Minibinder mutations against a MarR family regulator

The target is a DNA-binding transcriptional regulator of the MarR family, from Sphingomonadaceae. Its binding site is mostly helical, with a few loop residues.

Target sequence, possibly one domain of the protein: MMKEGKELSSLLGYQLQMFQLAAQSLAREALARHDISPARVTALLLIRANQGCTQTALGEVLSVNRSSAMKLVNYLEGRGFVKREAGADLRANALQLTAEGERMVDEFFAALKRADAKMQAALTPEEGEMLIALLAKARTGVE

Starting minibinder, 79 residues: MSLFERVKEALKKEYEKREKLVDSIPDPKNKKLAKYILNYFRVVYEMMEKSSEEDESDNELQEILQDVETKVFFFRLFQ

Modelled complex:
Amino acid sequence: MMKEGKELSSLLGYQLQMFQLAAQSLAREALARHDISPARVTALLLIRANQGCTQTALGEVLSVNRSSAMKLVNYLEGRGFVKREAGADLRANALQLTAEGERMVDEFFAALKRADAKMQAALTPEEGEMLIALLAKARTGVE
Amino acid sequence: MSLFERVKEALKKEYEKREKLVDSIPDPKNKKLAKYILNYFRVVYEMMEKSSEEDESDNELQEILQDVETKVFFFRLFQ
Repeated sequence: MMKEGKELSSLLGYQLQMFQLAAQSLAREALARHDISPARVTALLLIRANQGCTQTALGEVLSVNRSSAMKLVNYLEGRGFVKREAGADLRANALQLTAEGERMVDEFFAALKRADAKMQAALTPEEGEMLIALLAKARTGVE
Repeated sequence: MSLFERVKEALKKEYEKREKLVDSIPDPKNKKLAKYILNYFRVVYEMMEKSSEEDESDNELQEILQDVETKVFFFRLFQ
């Protein structure tokens, strides 16, 4: 039987990578019934938090090229979740959630929250909250 | 063969190969992680079967390919 050993177990990056194996699977399973990927739900949540943002700004936040950002927005628009609004300032790509998008994002978010609860099954609620806070804090130091 | 079709083929191929191997993984924790890996391959493949190639960005497809390579690496480590 293969053992991890104490050296691997002590590495934050190793623990994150192993935890990510379960996290990715659980998130995709949770969204499978909705026929949408976690990346696309992330985009919807970003648009909801930043209504009126441009397609370009969304692409920059997601670190995707212009073609990929266009495909993403076209997909979300084609699903009826996102609409483009022309502004008086000539931004042709001001993005808003539709009423259907708002409703469906609530369902997608609830599904991801249930997946998160499974990820935290071995943790107390306090440990789960601290894990999220520490990961968020650690991210601010990585640049 | 397109990137979209290459990703679908990789997912299917790795699922079919690894499905036969998972029950022989000796460590229960690693067997559970290997089952998560299999589930990822299956769920993503099924999603792509419902998708059109035009809807998928090259960025997302490349990320899935990288995920497959990483997950195969860990699956082998569990064996």

Binder helices 2 and 3 lie against the target's helical stretch from Gln17 to Glu29, and the loop joining them reaches target Arg40, Ser68, Lys71 and Tyr75. All structures and outcomes here are computed predictions, with no affinity measurements behind them. Each trial mutates the reference, meaning the best design so far, and is compared with it. Mutations always refer to the binder and carry forward only when a variant becomes the reference.

Trial 1, M47Y, outperforms the starting design in silico by a wide margin and becomes the reference. In helix 2, Met47 rests against target Ile36 alone, whereas Tyr47 covers target Asp35, Ile36 and Ser37 and hydrogen-bonds to Arg40. Tyrosine probably suits this spot because it offers both a broad ring for the target loop and a hydroxyl for the nearby arginine.

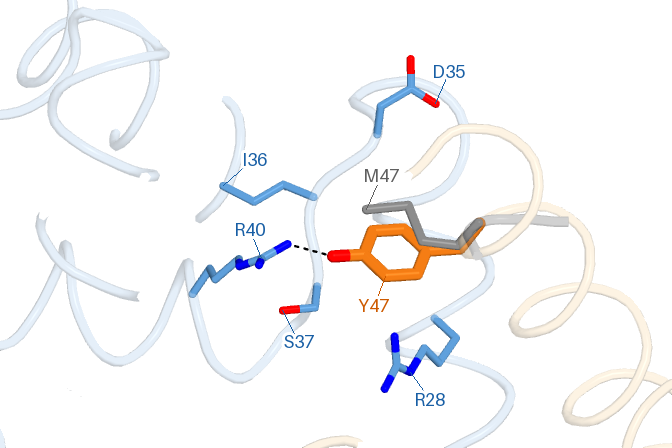
M47Y, with the old side chain in gray, the new one in orange, and target Arg28, Asp35, Ile36, Ser37 and Arg40 in blue. Dashes in these pictures mark polar contacts in a single prediction; the text goes by what most predictions agree on, which may be fewer bonds.

Trial 2, S57R, underperforms badly. Loop residue Ser57 sits against target Ser68, and with arginine there the binder cannot be placed reliably. A long, charged side chain may be hard to accommodate so close to the target's positive Lys71.

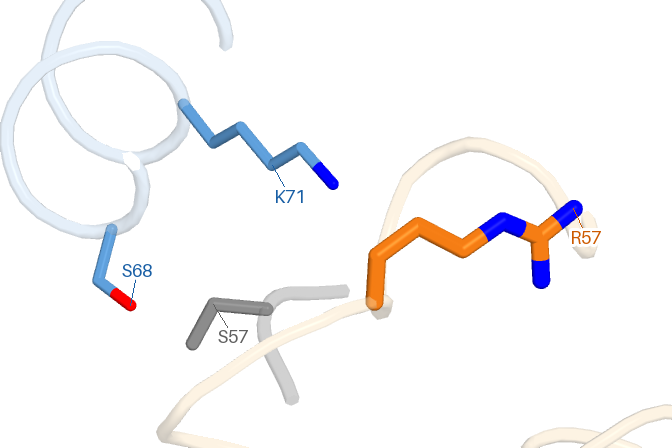
S57R beside target Ser68 and Lys71.

In trial 3, E56V+F74Y falls far below the reference. Loop residue Glu56 has a salt bridge to target Arg40 and a backbone hydrogen bond to target Lys71, while valine only grazes both. Binder Tyr47 also loses target Asp35. Position 74, in helix 3, keeps target Gln17, Met18 and Leu21, so the loop change looks the likelier cause.

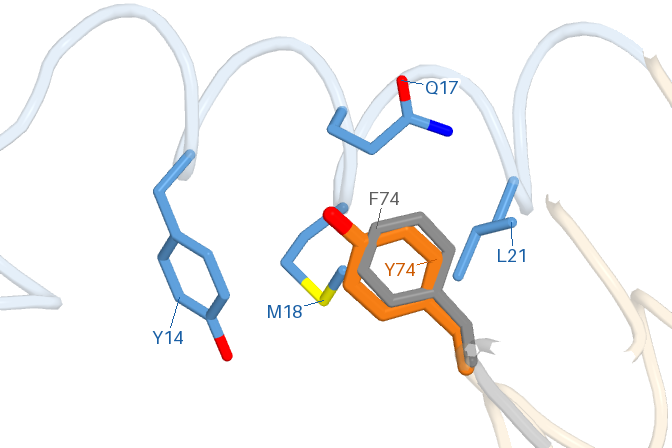
F74Y among target Tyr14, Gln17, Met18 and Leu21.

Y40S, in trial 4, greatly underperforms. Tyr40 of helix 2 lies across target Gln24, Ser25 and Arg28, and the serine variant yields no dependable complex. Serine keeps a hydroxyl but lacks the ring, which suggests that bulk and reach matter here.

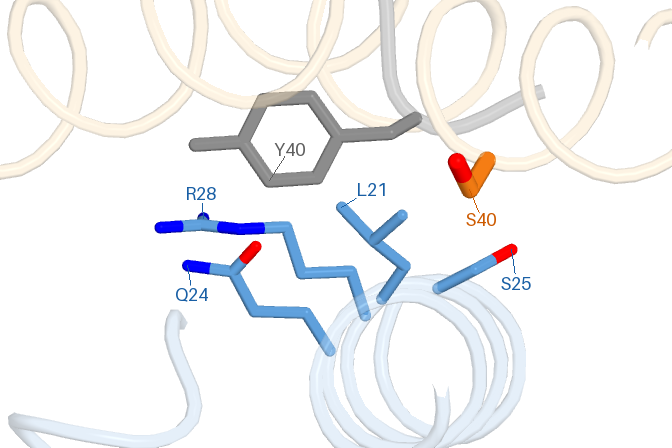
Y40S with target Leu21, Gln24, Ser25 and Arg28.

Trial 5 pairs N39R+E56D and underperforms by a large margin. In helix 2, Asn39 hydrogen-bonds to target Ser25 and Glu29, and arginine trades those bonds for a salt bridge to Glu29. Binder Asp56 still pairs with target Arg40, as binder Glu60 now does, but loses the backbone bond to target Lys71. Extra salt bridges evidently do not guarantee better predicted binding.

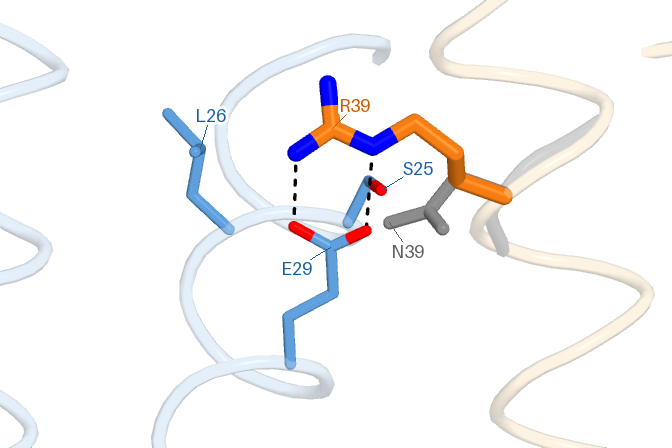
N39R near target Ser25, Leu26 and Glu29.

With P26Q+L33F+E56D, trial 6 lands far behind the reference. Loop residue Gln26 meets target Met1 more fully than proline does, and Phe33 in helix 2 covers target Met18 and Leu21, where leucine only skims Met18. Binder Asp56 and Glu60 behave as in trial 5, so shortening the acid at 56 is a shared suspect, though it is not tested alone.

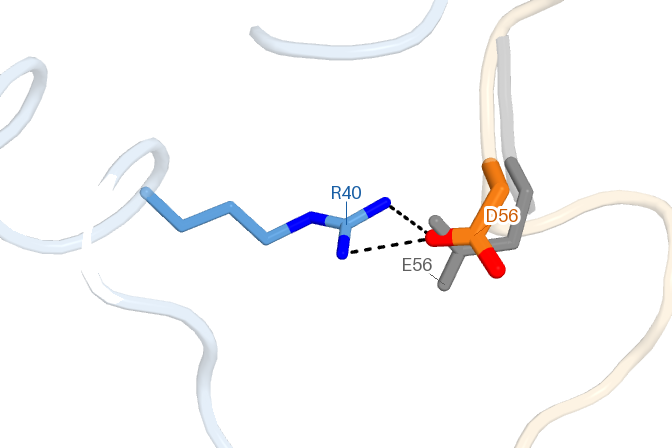
E56D and target Arg40.

Trial 7, L33G+E60L, underperforms heavily in silico. Binder Leu33 lightly touches target Met18, and Glu60 in helix 3 brushes target Arg28, Ser37 and Ala39. The variant has no trustworthy placement. Glycine may destabilize helix 2, and leucine removes a negative charge beside a target arginine.

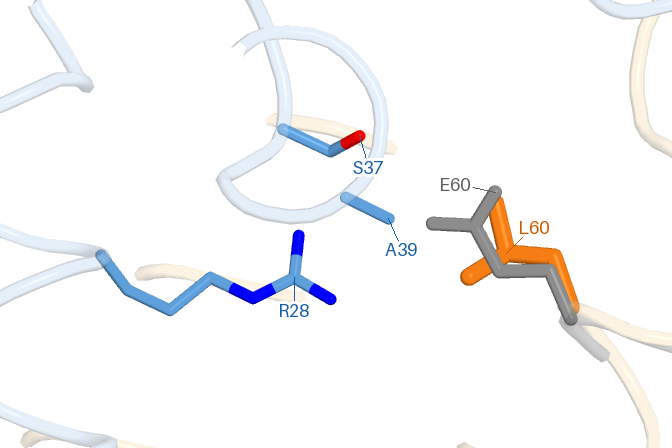
E60L, laid onto the earlier design's pose, with target Arg28, Ser37 and Ala39.

D27I+D55L leaves trial 8 far short of the reference. Both aspartates sit in binder loops: Asp27 just reaches target Met1, while Asp55 makes a backbone hydrogen bond to target Arg40 and leans on Tyr75. No convincing complex emerges, perhaps because hydrophobic side chains support these loop shapes poorly.

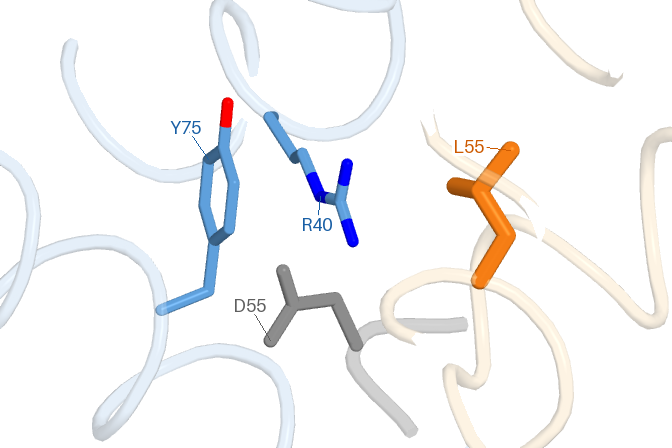
D55L, superposed on the earlier design's pose, with target Arg40 and Tyr75.

Trial 9 tests P26L+I64D, which strongly underperforms. Position 26 loses its faint contact with target Met1. In helix 3, Asp64 turns isoleucine's marginal contact with target Arg28 into a salt bridge, and binder Glu60 gains one with target Arg40. These contacts do not explain the drop.

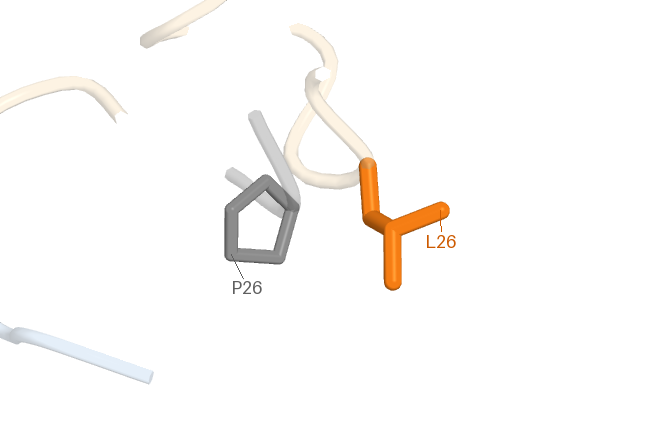
P26L, with no target residue near enough to draw.

In trial 10, E56V+S57A underperforms by a long way. Binder Ala57 keeps serine's contact with target Ser68, but Val56 again gives up the bonds to target Arg40 and Lys71. Together with trial 3, this points to the missing glutamate, whose charge and reach valine cannot supply.

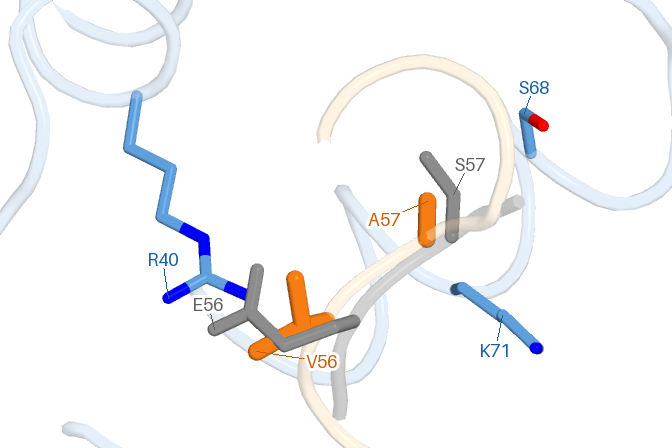
E56V+S57A with target Arg40, Ser68 and Lys71.

Trial 11, D27E+I37K, fares much worse than the reference. The loop mutation near target Met1 conserves charge, whereas Lys37 puts a charge where isoleucine in helix 2 meets target Leu21. That mismatch with a hydrophobic partner is a plausible cause, but the modelled complex is too uncertain to show it.

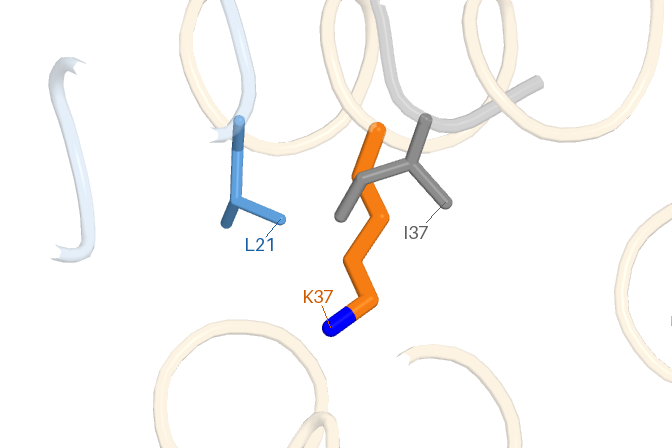
I37K next to target Leu21.

Y36F+D55V+N59S, in trial 12, underperforms severely. In the reference, Tyr36 of helix 2 covers target Ala22, Ser25 and Leu26, Asp55 engages target Arg40 and Tyr75, and Asn59 of helix 3 meets target Val64 and Ser68. The variant finds no reliable binding position, and the effects of its mutations cannot be separated.

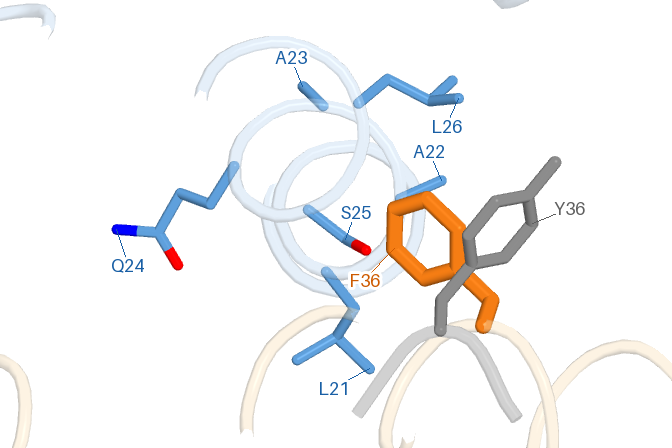
Y36F, overlaid on the earlier design's pose, with target Leu21 through Leu26.

Trial 13, S52K+F74Y, outperforms the reference in silico and replaces it. Loop position 52 has no lasting target contact as serine or lysine. Binder Tyr74 keeps target Gln17 and Met18 but lets go of Leu21. The contacts leave the gain unexplained, although they show that F74Y, also present in trial 3, can be part of an improved design.

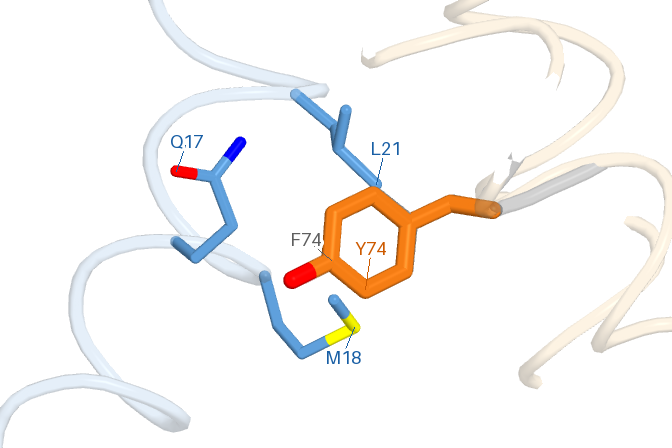
F74Y against target Gln17, Met18 and Leu21.

In trial 14, S57Q+Y74F greatly underperforms. Binder Gln57 still touches target Ser68, and Phe74 recovers target Leu21, so no lost contact accounts for the result. A larger residue at 57 may be unwelcome, as trial 2 suggests, but undoing the tyrosine could also contribute.

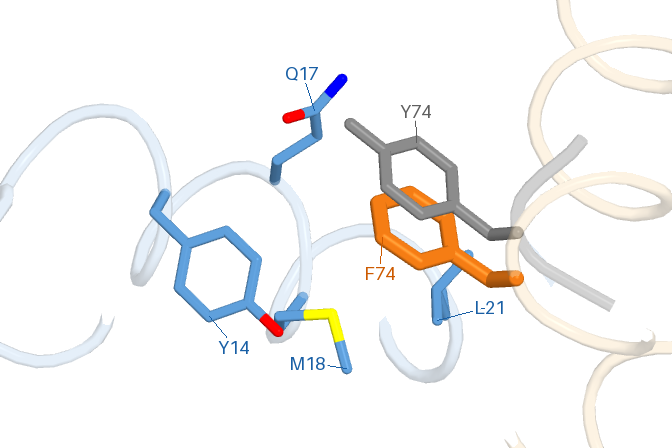
Y74F with target Tyr14, Gln17, Met18 and Leu21.

Trial 15 combines M48L+S57A+K71M, outperforms in silico and becomes the reference. Position 48 in helix 2 has no stable target contact either way, and Ala57 stays against target Ser68. In helix 3, binder Lys71 touches target Leu21 and hydrogen-bonds to Gln24, while methionine simply rests on Gln24.

Elsewhere, binder Tyr40 gains a backbone hydrogen bond to target Ser25, and target Leu21 loses binder Ile37 and Phe78 but regains Tyr74. The helices may settle into a better fit, though no single mutation can be credited.

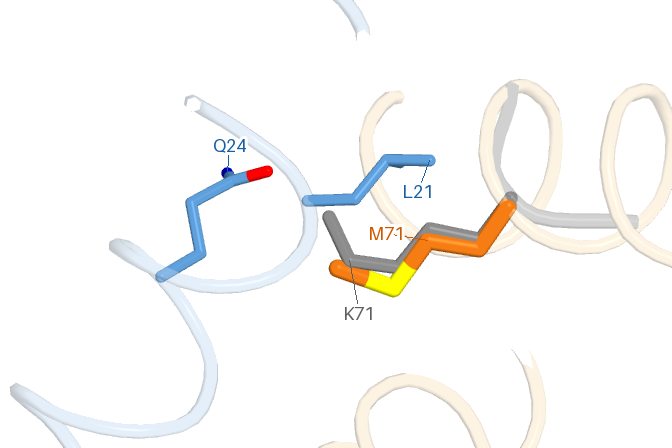
K71M beside target Leu21 and Gln24.

D27M+Y36P+A57M puts trial 16 far below the reference. The original residues contact target Met1, the Ala22, Ser25 and Leu26 patch, and Ser68, respectively, and the variant cannot be positioned with any certainty. Proline removes the aromatic ring and probably distorts helix 2, since it lacks a backbone amide hydrogen. Methionine also adds bulk at 57.

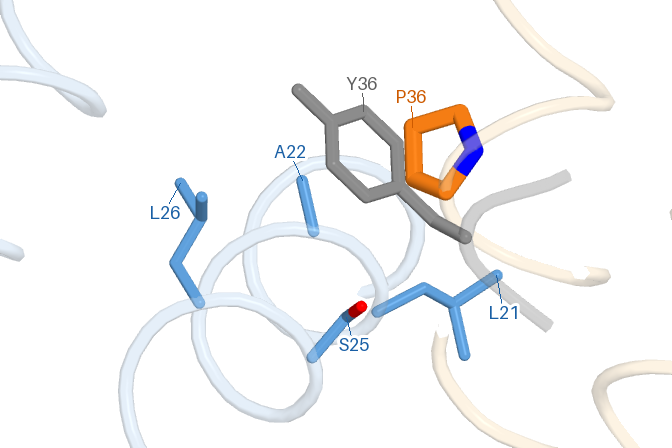
Y36P with target Leu21, Ala22, Ser25 and Leu26.

Trial 17, L33F+N39H, underperforms by a wide margin. Binder Phe33 makes fuller contact with target Met18, but His39 loses asparagine's hydrogen bonds to target Ser25 and Glu29, and binder Met71 leaves target Gln24. The added packing apparently fails to offset these losses.

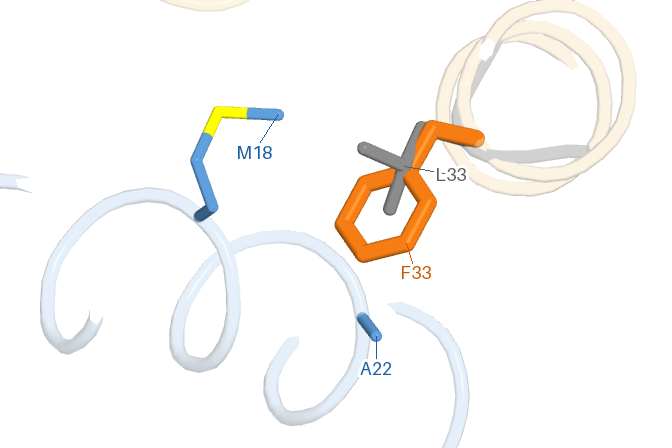
L33F near target Met18 and Ala22.

In trial 18, Y36E+Y40Q underperforms drastically. The two binder tyrosines cover the target helix from Ala22 to Arg28, each with a backbone hydrogen bond to Ser25. Flexible polar replacements give no credible complex, probably because they cannot reproduce that broad surface.

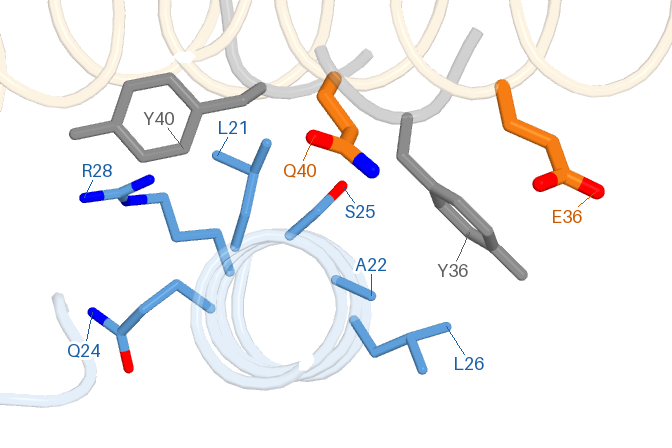
Y36E+Y40Q along target Leu21, Ala22, Gln24, Ser25, Leu26 and Arg28.

Trial 19, L33G+D67L, trails the reference by a large margin. In helix 3, Leu67 replaces aspartate's hydrogen bond to target Gln24 with simple packing, and Gly33 loses light contacts with target Met18 and Ala22. Binder Tyr74 gains a hydrogen bond to target Gln17, but binder Tyr40 loses its bond to target Ser25 and binder Met71 leaves target Gln24. Either the lost polar pairing or a looser helix 2 could be responsible.

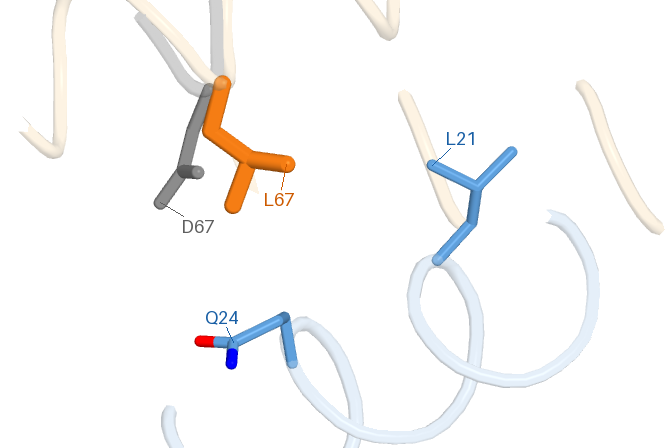
D67L beside target Leu21 and Gln24.

The best design overall comes from trial 15. It carries M47Y+M48L+S52K+S57A+K71M+F74Y, has a confidently predicted interface and far outperforms the starting design in silico.

Final sequence: MSLFERVKEALKKEYEKREKLVDSIPDPKNKKLAKYILNYFRVVYEYLEKSKEEDEADNELQEILQDVETMVFYFRLFQ

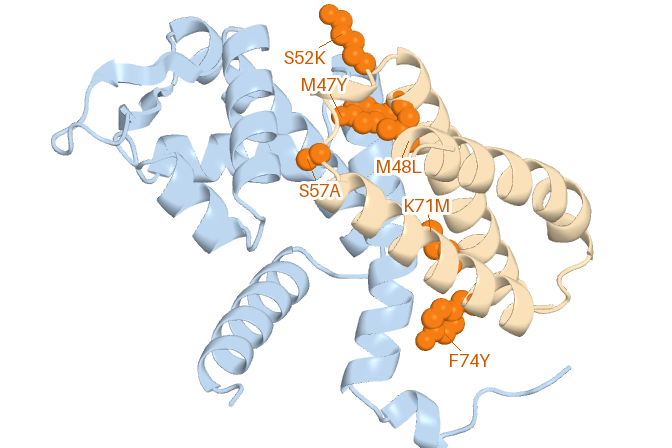
The final complex, with the target in pale blue, the binder in pale orange and side chains that differ from the start as orange spheres.

For this target, the predictions favor an aromatic face on binder helix 2: Tyr36 and Tyr40 around target Ser25, and Tyr47 across the target's Asp35 to Ser37 loop, reaching Arg40. Positions 40 and 47 have the firmest support, since each is mutated alone. On helix 3, the best design sets Met71 against target Gln24 and Tyr74 against target Gln17, Met18 and Leu21, although both arrive with other mutations.

The predictions also appear to favor specific polar partners: binder Asn39 for target Ser25 and Glu29, a full-length glutamate at 56 for target Arg40 and Lys71, and binder Asp67 for target Gln24. Position 57 does best when small, as serine or alanine. On the more tentative evidence of combined mutations, the changes to avoid are glycine or proline in helix 2, a charge at 37, hydrophobic replacements for the loop acids, and trading existing hydrogen bonds for new salt bridges or packing.